Client: A tryptophan in one of the target's loops catches my eye, amid a site built from strands and glycine-rich turns. The target is a VCBS repeat-containing protein from a Verrucomicrobiota bacterium, possibly just one domain of it.

Target sequence: MKVLPAFFLQALACLTVHAGEEPPAWSVKVFNERLGTRYELVKKTQPSFCIGDFNGDGTSDVALLIKEKATTKVGIAIIEGGERNIKIVGAGKSFGNGGDDFSWMDVWSIRHAGKVDRLYVAKSEAASAVIYWDGSRYKWQQEGD

My starting minibinder, 78 residues long: NPNMKYIKRLAKSKFIQKLMKNPDAKLSSKERKKVKKIAKRLTKAIRKIQRELKWTKKVIEILVIGRKILKVLIRLLQ

Predicted starting complex, target first:
């Protein structure tokens, strides 16, 4: 007797659609309505967006990789899921040691810190920092090494 | 910025260029001491640049150069 049914079911599960390739539709709608005149979404890095609870309010927030149209400067738009508040870092708005143009950034990802998420941003093997919510605003913390 | 100038000077140094071309070279005792001193100062310079300057294109270029040099120096000391 040959017993192969489990392998076939696992193989079919691996063929599911890539649901995470695009930002959440609600975040794209907010972007288009409020930022689309001045900014564009870009796919400079993998990923081109991050999802987490960045302001600690228990709702899912979206960080989008953006470019300011007028200057081509790169940055991040953090769109908060609750109140739909928007924070832009880079893309013409100076933030921490990252400055007003995050075109140096080749790596970014989520760092989990308990119930709140932080944004790691880096130039590989050169410099890195964390963008985090301090309870009232977004802050910059440079990492050592 | 003196730390930026230091890394630029290292990149032009004939001694450093020689080591960069042969990262598996065997170092004499005198060379090993020199490389240790340079690696220590280079580490400090990189940290100060990262902390004190905006990460402009020029600053990032210098940090990349400095980290490449440091990587070779650490390899030579192993």
């Amino acid at each position: 007797m040959k017993v192969l049914p489990a392998f076939f079911l696992q193989a079919l599960a691996c063929l599911t659609v890539h649901a995470g390739e695009e930002p959440p539709a609600w975040s794209v709608k907010v972007f288009n309505e409020r930022l689309g005149t001045r900014y564009e979404l870009v796919k400079k890095t993998q990923p081109s967006f991050c999802i987490g609870d960045f302001n600690g309010d228990g709702t899912s927030d979206v960080a989008l990789l953006i470019k300011e149209k007028a200057t081509t400067k790169v940055g991040i738009a953090i769109i908060e899921g609750g109140e739909r508040n928007i924070k832009i870092v880079g893309a013409g708005k100076s933030f921490g040691n990252g400055g007003d143009d995050f075109s140096w950034m080749d790596v970014w990802s989520i760092r989990h810190a308990g119930k709140v998420d932080r944004l790691y941003v880096a130039k590989s093997e050169a410099a890195s920092a964390v963008i985090y919510w301090d309870g009232s605003r977004y802050k910059w913390q440079q990492e050592g090494d | 910025n003196p730390n930026m100038k230091y890394i630029k000077r290292l990149a032009k140094s004939k001694f450093i260029q020689k080591l960069m071309k042969n990262p598996d070279a065997k170092l004499s005792s005198k060379e090993r001491k020199k490389v240790k001193k340079i690696a220590k100062r280079l580490t400090k310079a990189i940290r100060k640049i990262q902390r004190e300057l905006k990460w402009t294109k020029k600053v990032i270029e210098i940090l990349v150069i400095g980290r490449k040099i440091l990587k070779v120096l650490i390899r030579l000391l192993q």

Consultant: That is target W104. Binder W55, in the loop between helices 3 and 4, rests against it, as does binder I60 on helix 4. Every structure and binding effect here is computed rather than measured. Each mutant is built on the incumbent, the best design so far, and compared with it.

Client: Is the R51L/L63R mutant worse at binding than the starting design?

Consultant: Yes, it is predicted to be worse. On helix 3, L51 keeps the backbone hydrogen bond to target N97. On helix 4, R63 gains a salt bridge to target D145 and bonds to the A126 backbone, but binder Q50 loses its own bond there, so the two may compete.

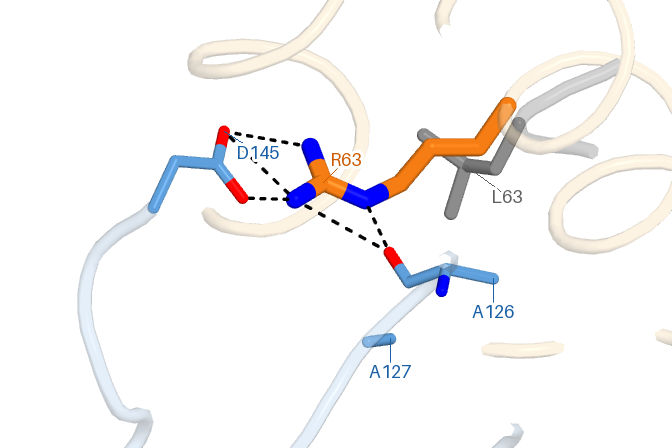
L63R beside target A126, A127 and D145, with the old side chain gray, the new orange and the target blue. Throughout, dashed lines are the polar contacts of just the one model drawn; the text goes by what most predictions agree on, which may be fewer bonds.

Client: True or false: R47Y/I60D strengthens binding.

Consultant: False; predicted binding gets far weaker, with no reliable pose. Helix 3's R47 had paired with target D145, and I60 lay against target W104 and K123. Burying aspartate there is probably costly, though either replacement could be responsible.

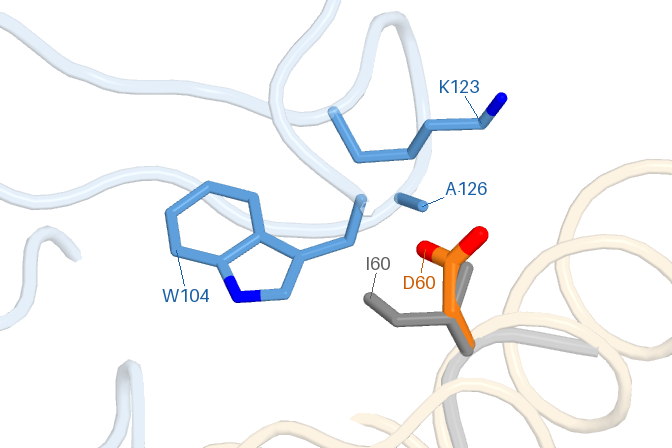
I60D overlaid on the incumbent's pose, near target W104, K123 and A126.

Client: Does L53P/I60M compromise binding?

Consultant: No, it's a predicted improvement, and becomes the incumbent. Flexible M60 keeps target W104 and K123 and also reaches A127. In the loop, P53 gives up its backbone bond to target N97, while binder Q50 and E52 now make such bonds. Proline may help shape this turn.

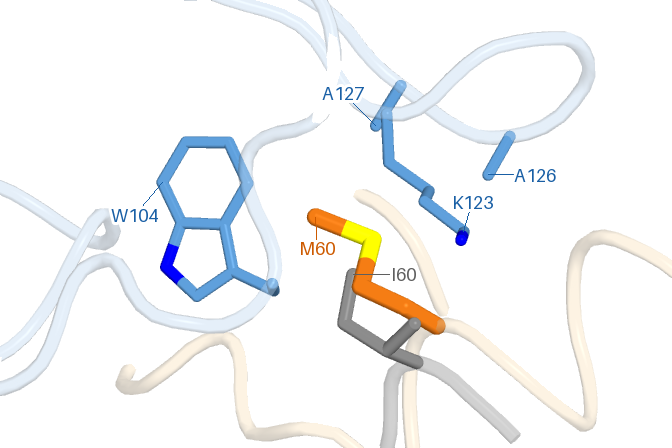
I60M among target W104, K123, A126 and A127.

Client: Is Q50N/K54M likely to be harmful?

Consultant: Yes, likely harmful in the model. The shorter N50 holds target Q142 but loses N97 and A126, perhaps for lack of reach. Loop residue 54 trades a salt bridge with target D100 for packing against G99.

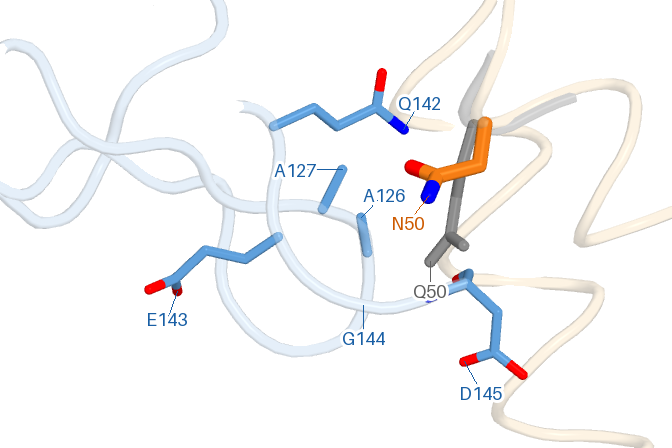
Q50N near target A126, Q142 and D145.

Client: Is W55S/L63M worse than the incumbent?

Consultant: Yes, far worse by prediction, and no dependable pose emerges. L63 leaned on target A126, while W55 filled a pocket lined by target N97, G98, W104, A127, S128, A129, W140 and Q142. Serine would leave it largely empty, the likelier cause.

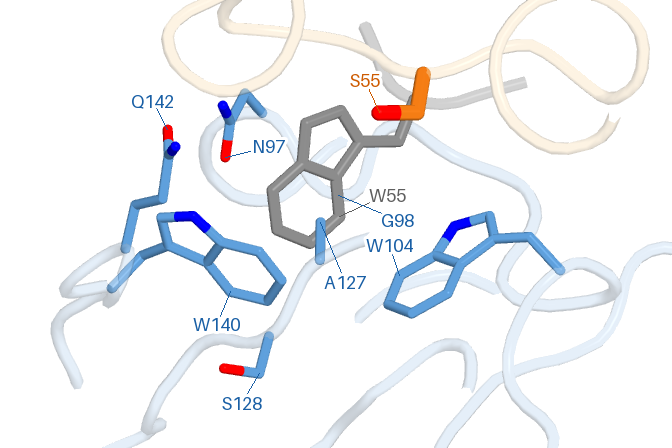
W55S overlaid on the incumbent's pose, among target N97, W104 and W140.

Client: True or false: R51Y/L63F strengthens binding.

Consultant: False; modelled binding is much weaker. Y51 forfeits the salt bridge to target D145. F63 extends from target A126 to A127, but binder Q50 loses its bonds to N97 and A126, suggesting that added bulk displaces it.

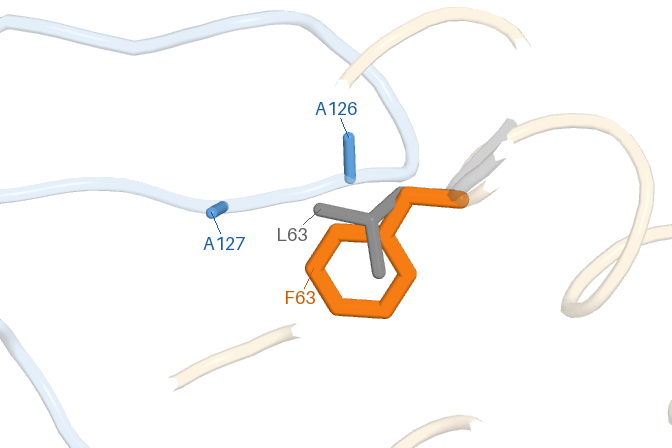
L63F against target A126 and A127.

Client: Does R51N/K54S compromise binding?

Consultant: No, it is predicted to match the incumbent, which stays. The salt bridges to target D145 and D100 both go, and N51 hydrogen-bonds to target Q142 instead. Neither bridge seems essential.

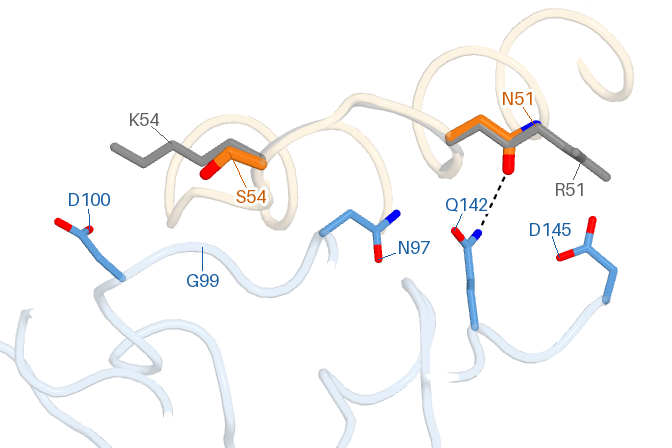
R51N/K54S near target N97, D100, Q142 and D145.

Client: Is E52Q/W55T likely to be harmful?

Consultant: Yes, the prediction is very harmful, with no trustworthy pose. Loop residue E52 bonded to target N97 through its backbone, which glutamine could also do. I suspect threonine, too small for the tryptophan's pocket.

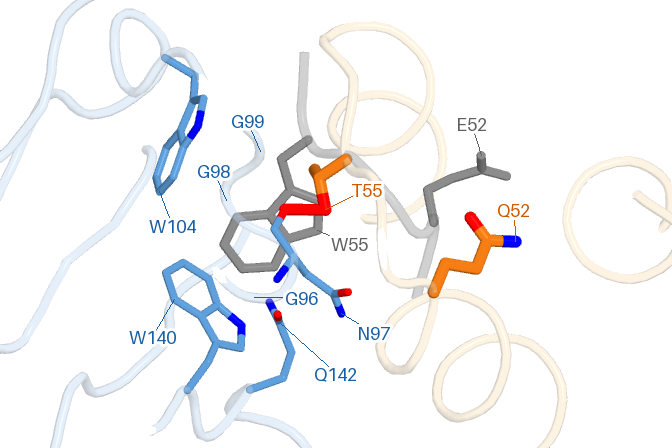
E52Q/W55T with target N97, W104, W140 and Q142.

Client: Is the Q50R/M60I mutant worse?

Consultant: No, it is computed to be equivalent, so the incumbent stands. R50 keeps its bonds to target N97 and A126 and exchanges Q142 for G144, while I60 loses A127. Gains and losses may cancel.

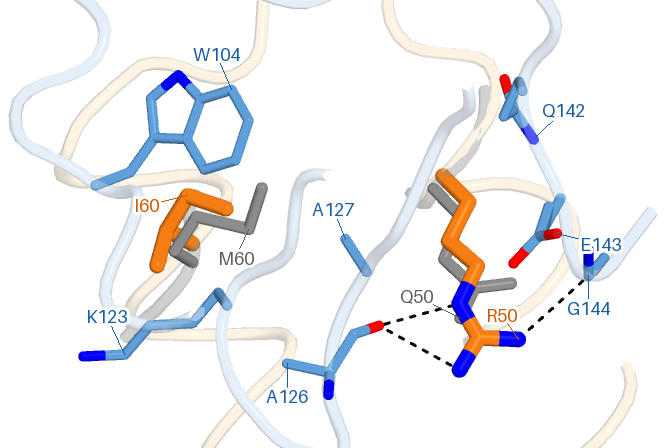
Q50R/M60I among target W104, K123, A126 and G144.

Client: True or false: L63F/R67F strengthens binding.

Consultant: False; expected binding falls sharply. F63 again adds target A127, and binder Q50 again lets go of N97. Further along helix 4, F67 keeps target A126 but loses E125, an acidic neighbor that presumably prefers a positive charge.

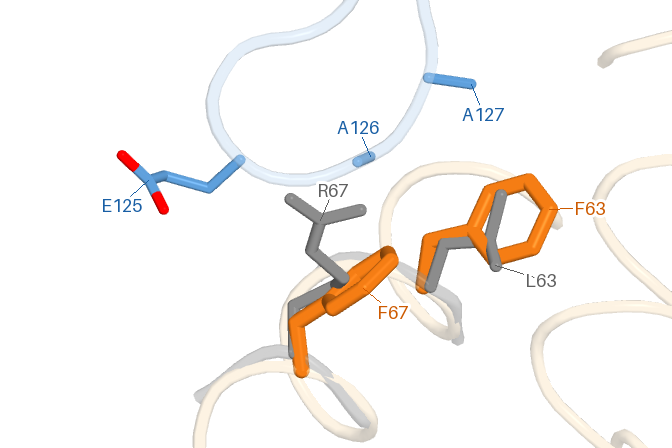
L63F/R67F beside target E125, A126 and A127.

Client: Does R51N/R67K compromise binding?

Consultant: No, the model finds an improvement, and both replacements carry forward. N51 swaps target D145 for Q142, as before. K67 stops resting on target E125 and donates a hydrogen bond to the A126 backbone. That may be the gain, though lysine is not tested alone.

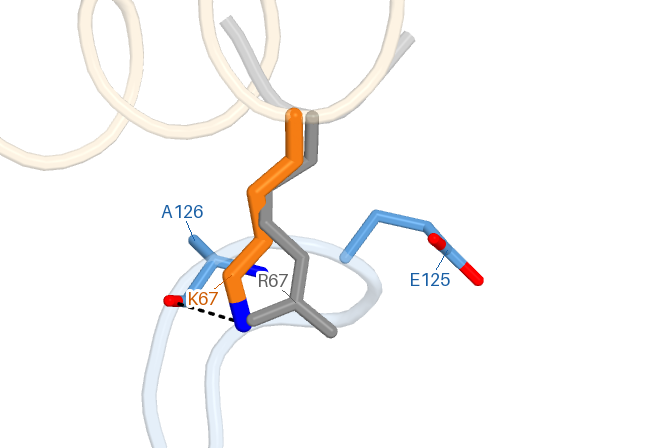
R67K beside target E125 and A126.

Client: Is R47Y/T56M likely to be harmful?

Consultant: Yes, it is expected to be very harmful. R47 only grazed target D145, and Y47 makes no lasting contact. Loop residue 56 just brushes target W104 either way. Binder Q50 loses target N97 and binder N51 loses Q142, but the replaced residues' contacts don't explain why.

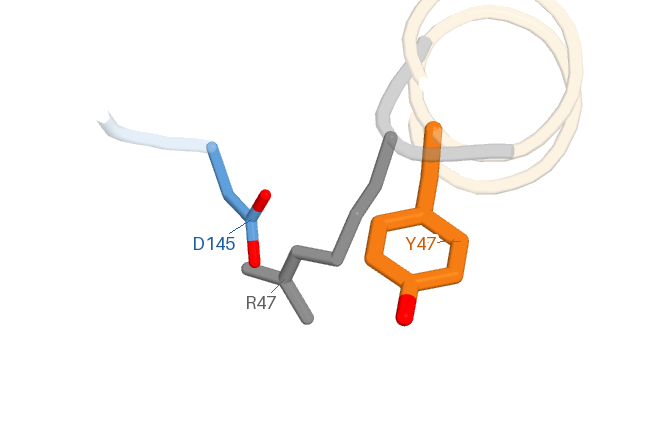
R47Y near target D145.

Client: Is R47K/M60F worse than the incumbent?

Consultant: Yes, the predicted loss is large. K47 is as peripheral as the arginine. F60 keeps target W104 and K123 but shifts from A127 to A126, and the binder loses contacts with target N97, G98 and D100. The rigid ring may pry the neighboring loop away.

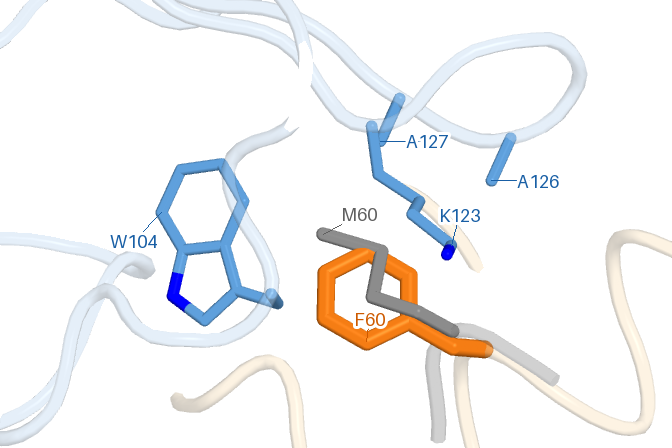
M60F among target W104, K123, A126 and A127.

Client: True or false: E52A/K68R strengthens binding.

Consultant: True, predicted binding improves, making this the incumbent. A52 keeps the backbone bond to target N97 while shedding a negative charge facing an acidic site. On helix 4, K68 had no stable contact, whereas R68 takes over the salt bridge to target E125 from binder K71. Either replacement could help.

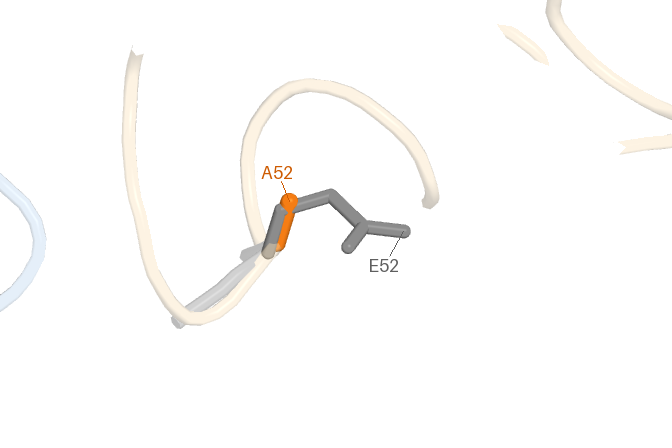
E52A, with no target residue close enough to be drawn.

Client: Does K14P/Q50K compromise binding?

Consultant: No, it matches the incumbent in the model and is not adopted. Position 14, on helix 2, stays clear of the target. K50 keeps the backbone bonds to target N97 and Q142, loses the bond to A126, packs against A127 and turns a hydrogen bond with D145 into a salt bridge, apparently an even trade.

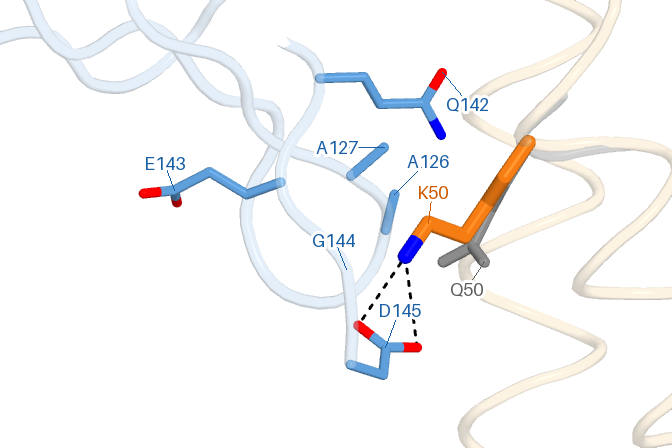
Q50K near target A126, A127, Q142 and D145.

Client: Is K57D/L76N likely to be harmful?

Consultant: No, likely neutral by prediction, leaving the incumbent in place. Early in helix 4, K57 lay against target S103 and W104. D57 hydrogen-bonds to S103 and the W104 backbone, which may compensate. Position 76, at the helix's far end, has no persistent contact either way.

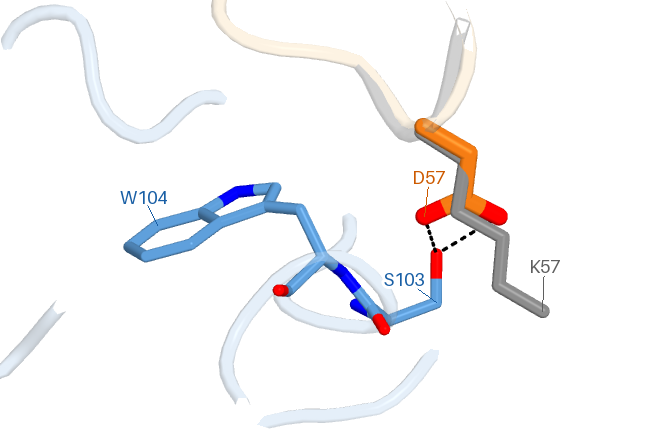
K57D beside target S103 and W104.

Client: Is the Q50R/P53A mutant worse?

Consultant: Yes, it is modelled as worse. R50 keeps target N97 but trades Q142, A126 and D145 for A127 and G144. Residue 53 hardly meets the target either way, yet binder A52 loses its bond to N97. Since Q50R appeared in a neutral mutant earlier, losing proline's stiffness may matter.

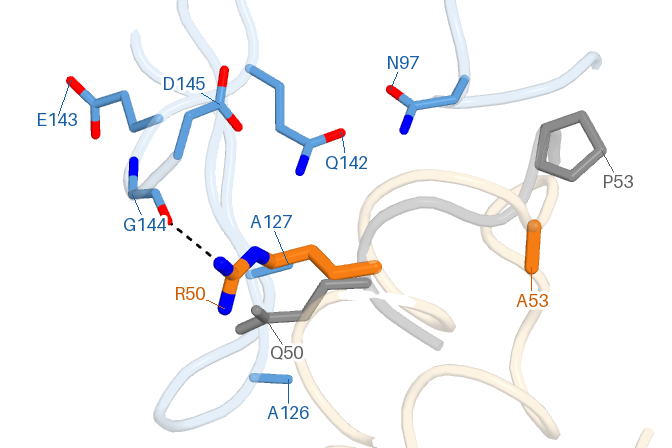
Q50R/P53A near target N97, A127 and G144.

Client: True or false: M60I/K71R strengthens binding.

Consultant: False; computed binding is far weaker. R71, on helix 4, gains a salt bridge to target E125, but I60 loses A127, and contacts with target N97, G98 and S103 vanish. M60I was tolerated alongside Q50R, so the context or R71 probably contributes.

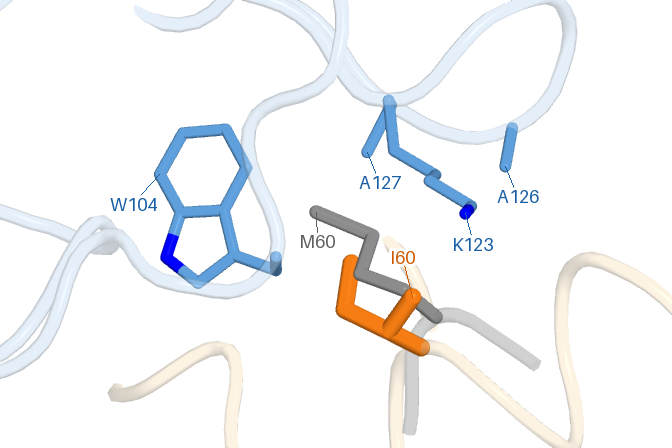
M60I among target W104, K123, A126 and A127.

Client: Which design comes out best overall?

Consultant: The one carrying R51N/E52A/L53P/I60M/R67K/K68R. It is predicted to bind far better than the start, with a confidently modelled interface.

Its sequence: NPNMKYIKRLAKSKFIQKLMKNPDAKLSSKERKKVKKIAKRLTKAIRKIQNAPKWTKKVMEILVIGKRILKVLIRLLQ

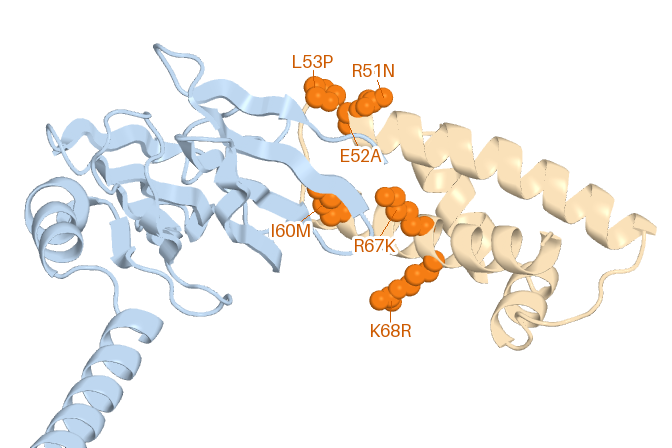
The final complex, target pale blue and binder pale orange, with side chains changed from the start as orange spheres.

Client: What does this target want from a binder?

Consultant: The predictions favor tryptophan at binder 55, filling the pocket by target W104 and W140, and a flexible hydrophobic methionine at 60, with L63 and V64 resting on target A126 and K123. They favor a turn whose backbone at 50, 52 and 55 bonds to target N97, with alanine at 52 and proline at 53. Position 50 suits a long polar side chain, and N51 reaches target Q142. Basic residues at 67 and 68 meet target D145 and E125.

Avoid small residues at 55, aspartate or phenylalanine at 60, arginine or phenylalanine at 63, and tyrosine at 47, remembering that all these replacements come in pairs. Above all, the predictions disfavor gaining a peripheral contact at the cost of Q50's hold on target N97.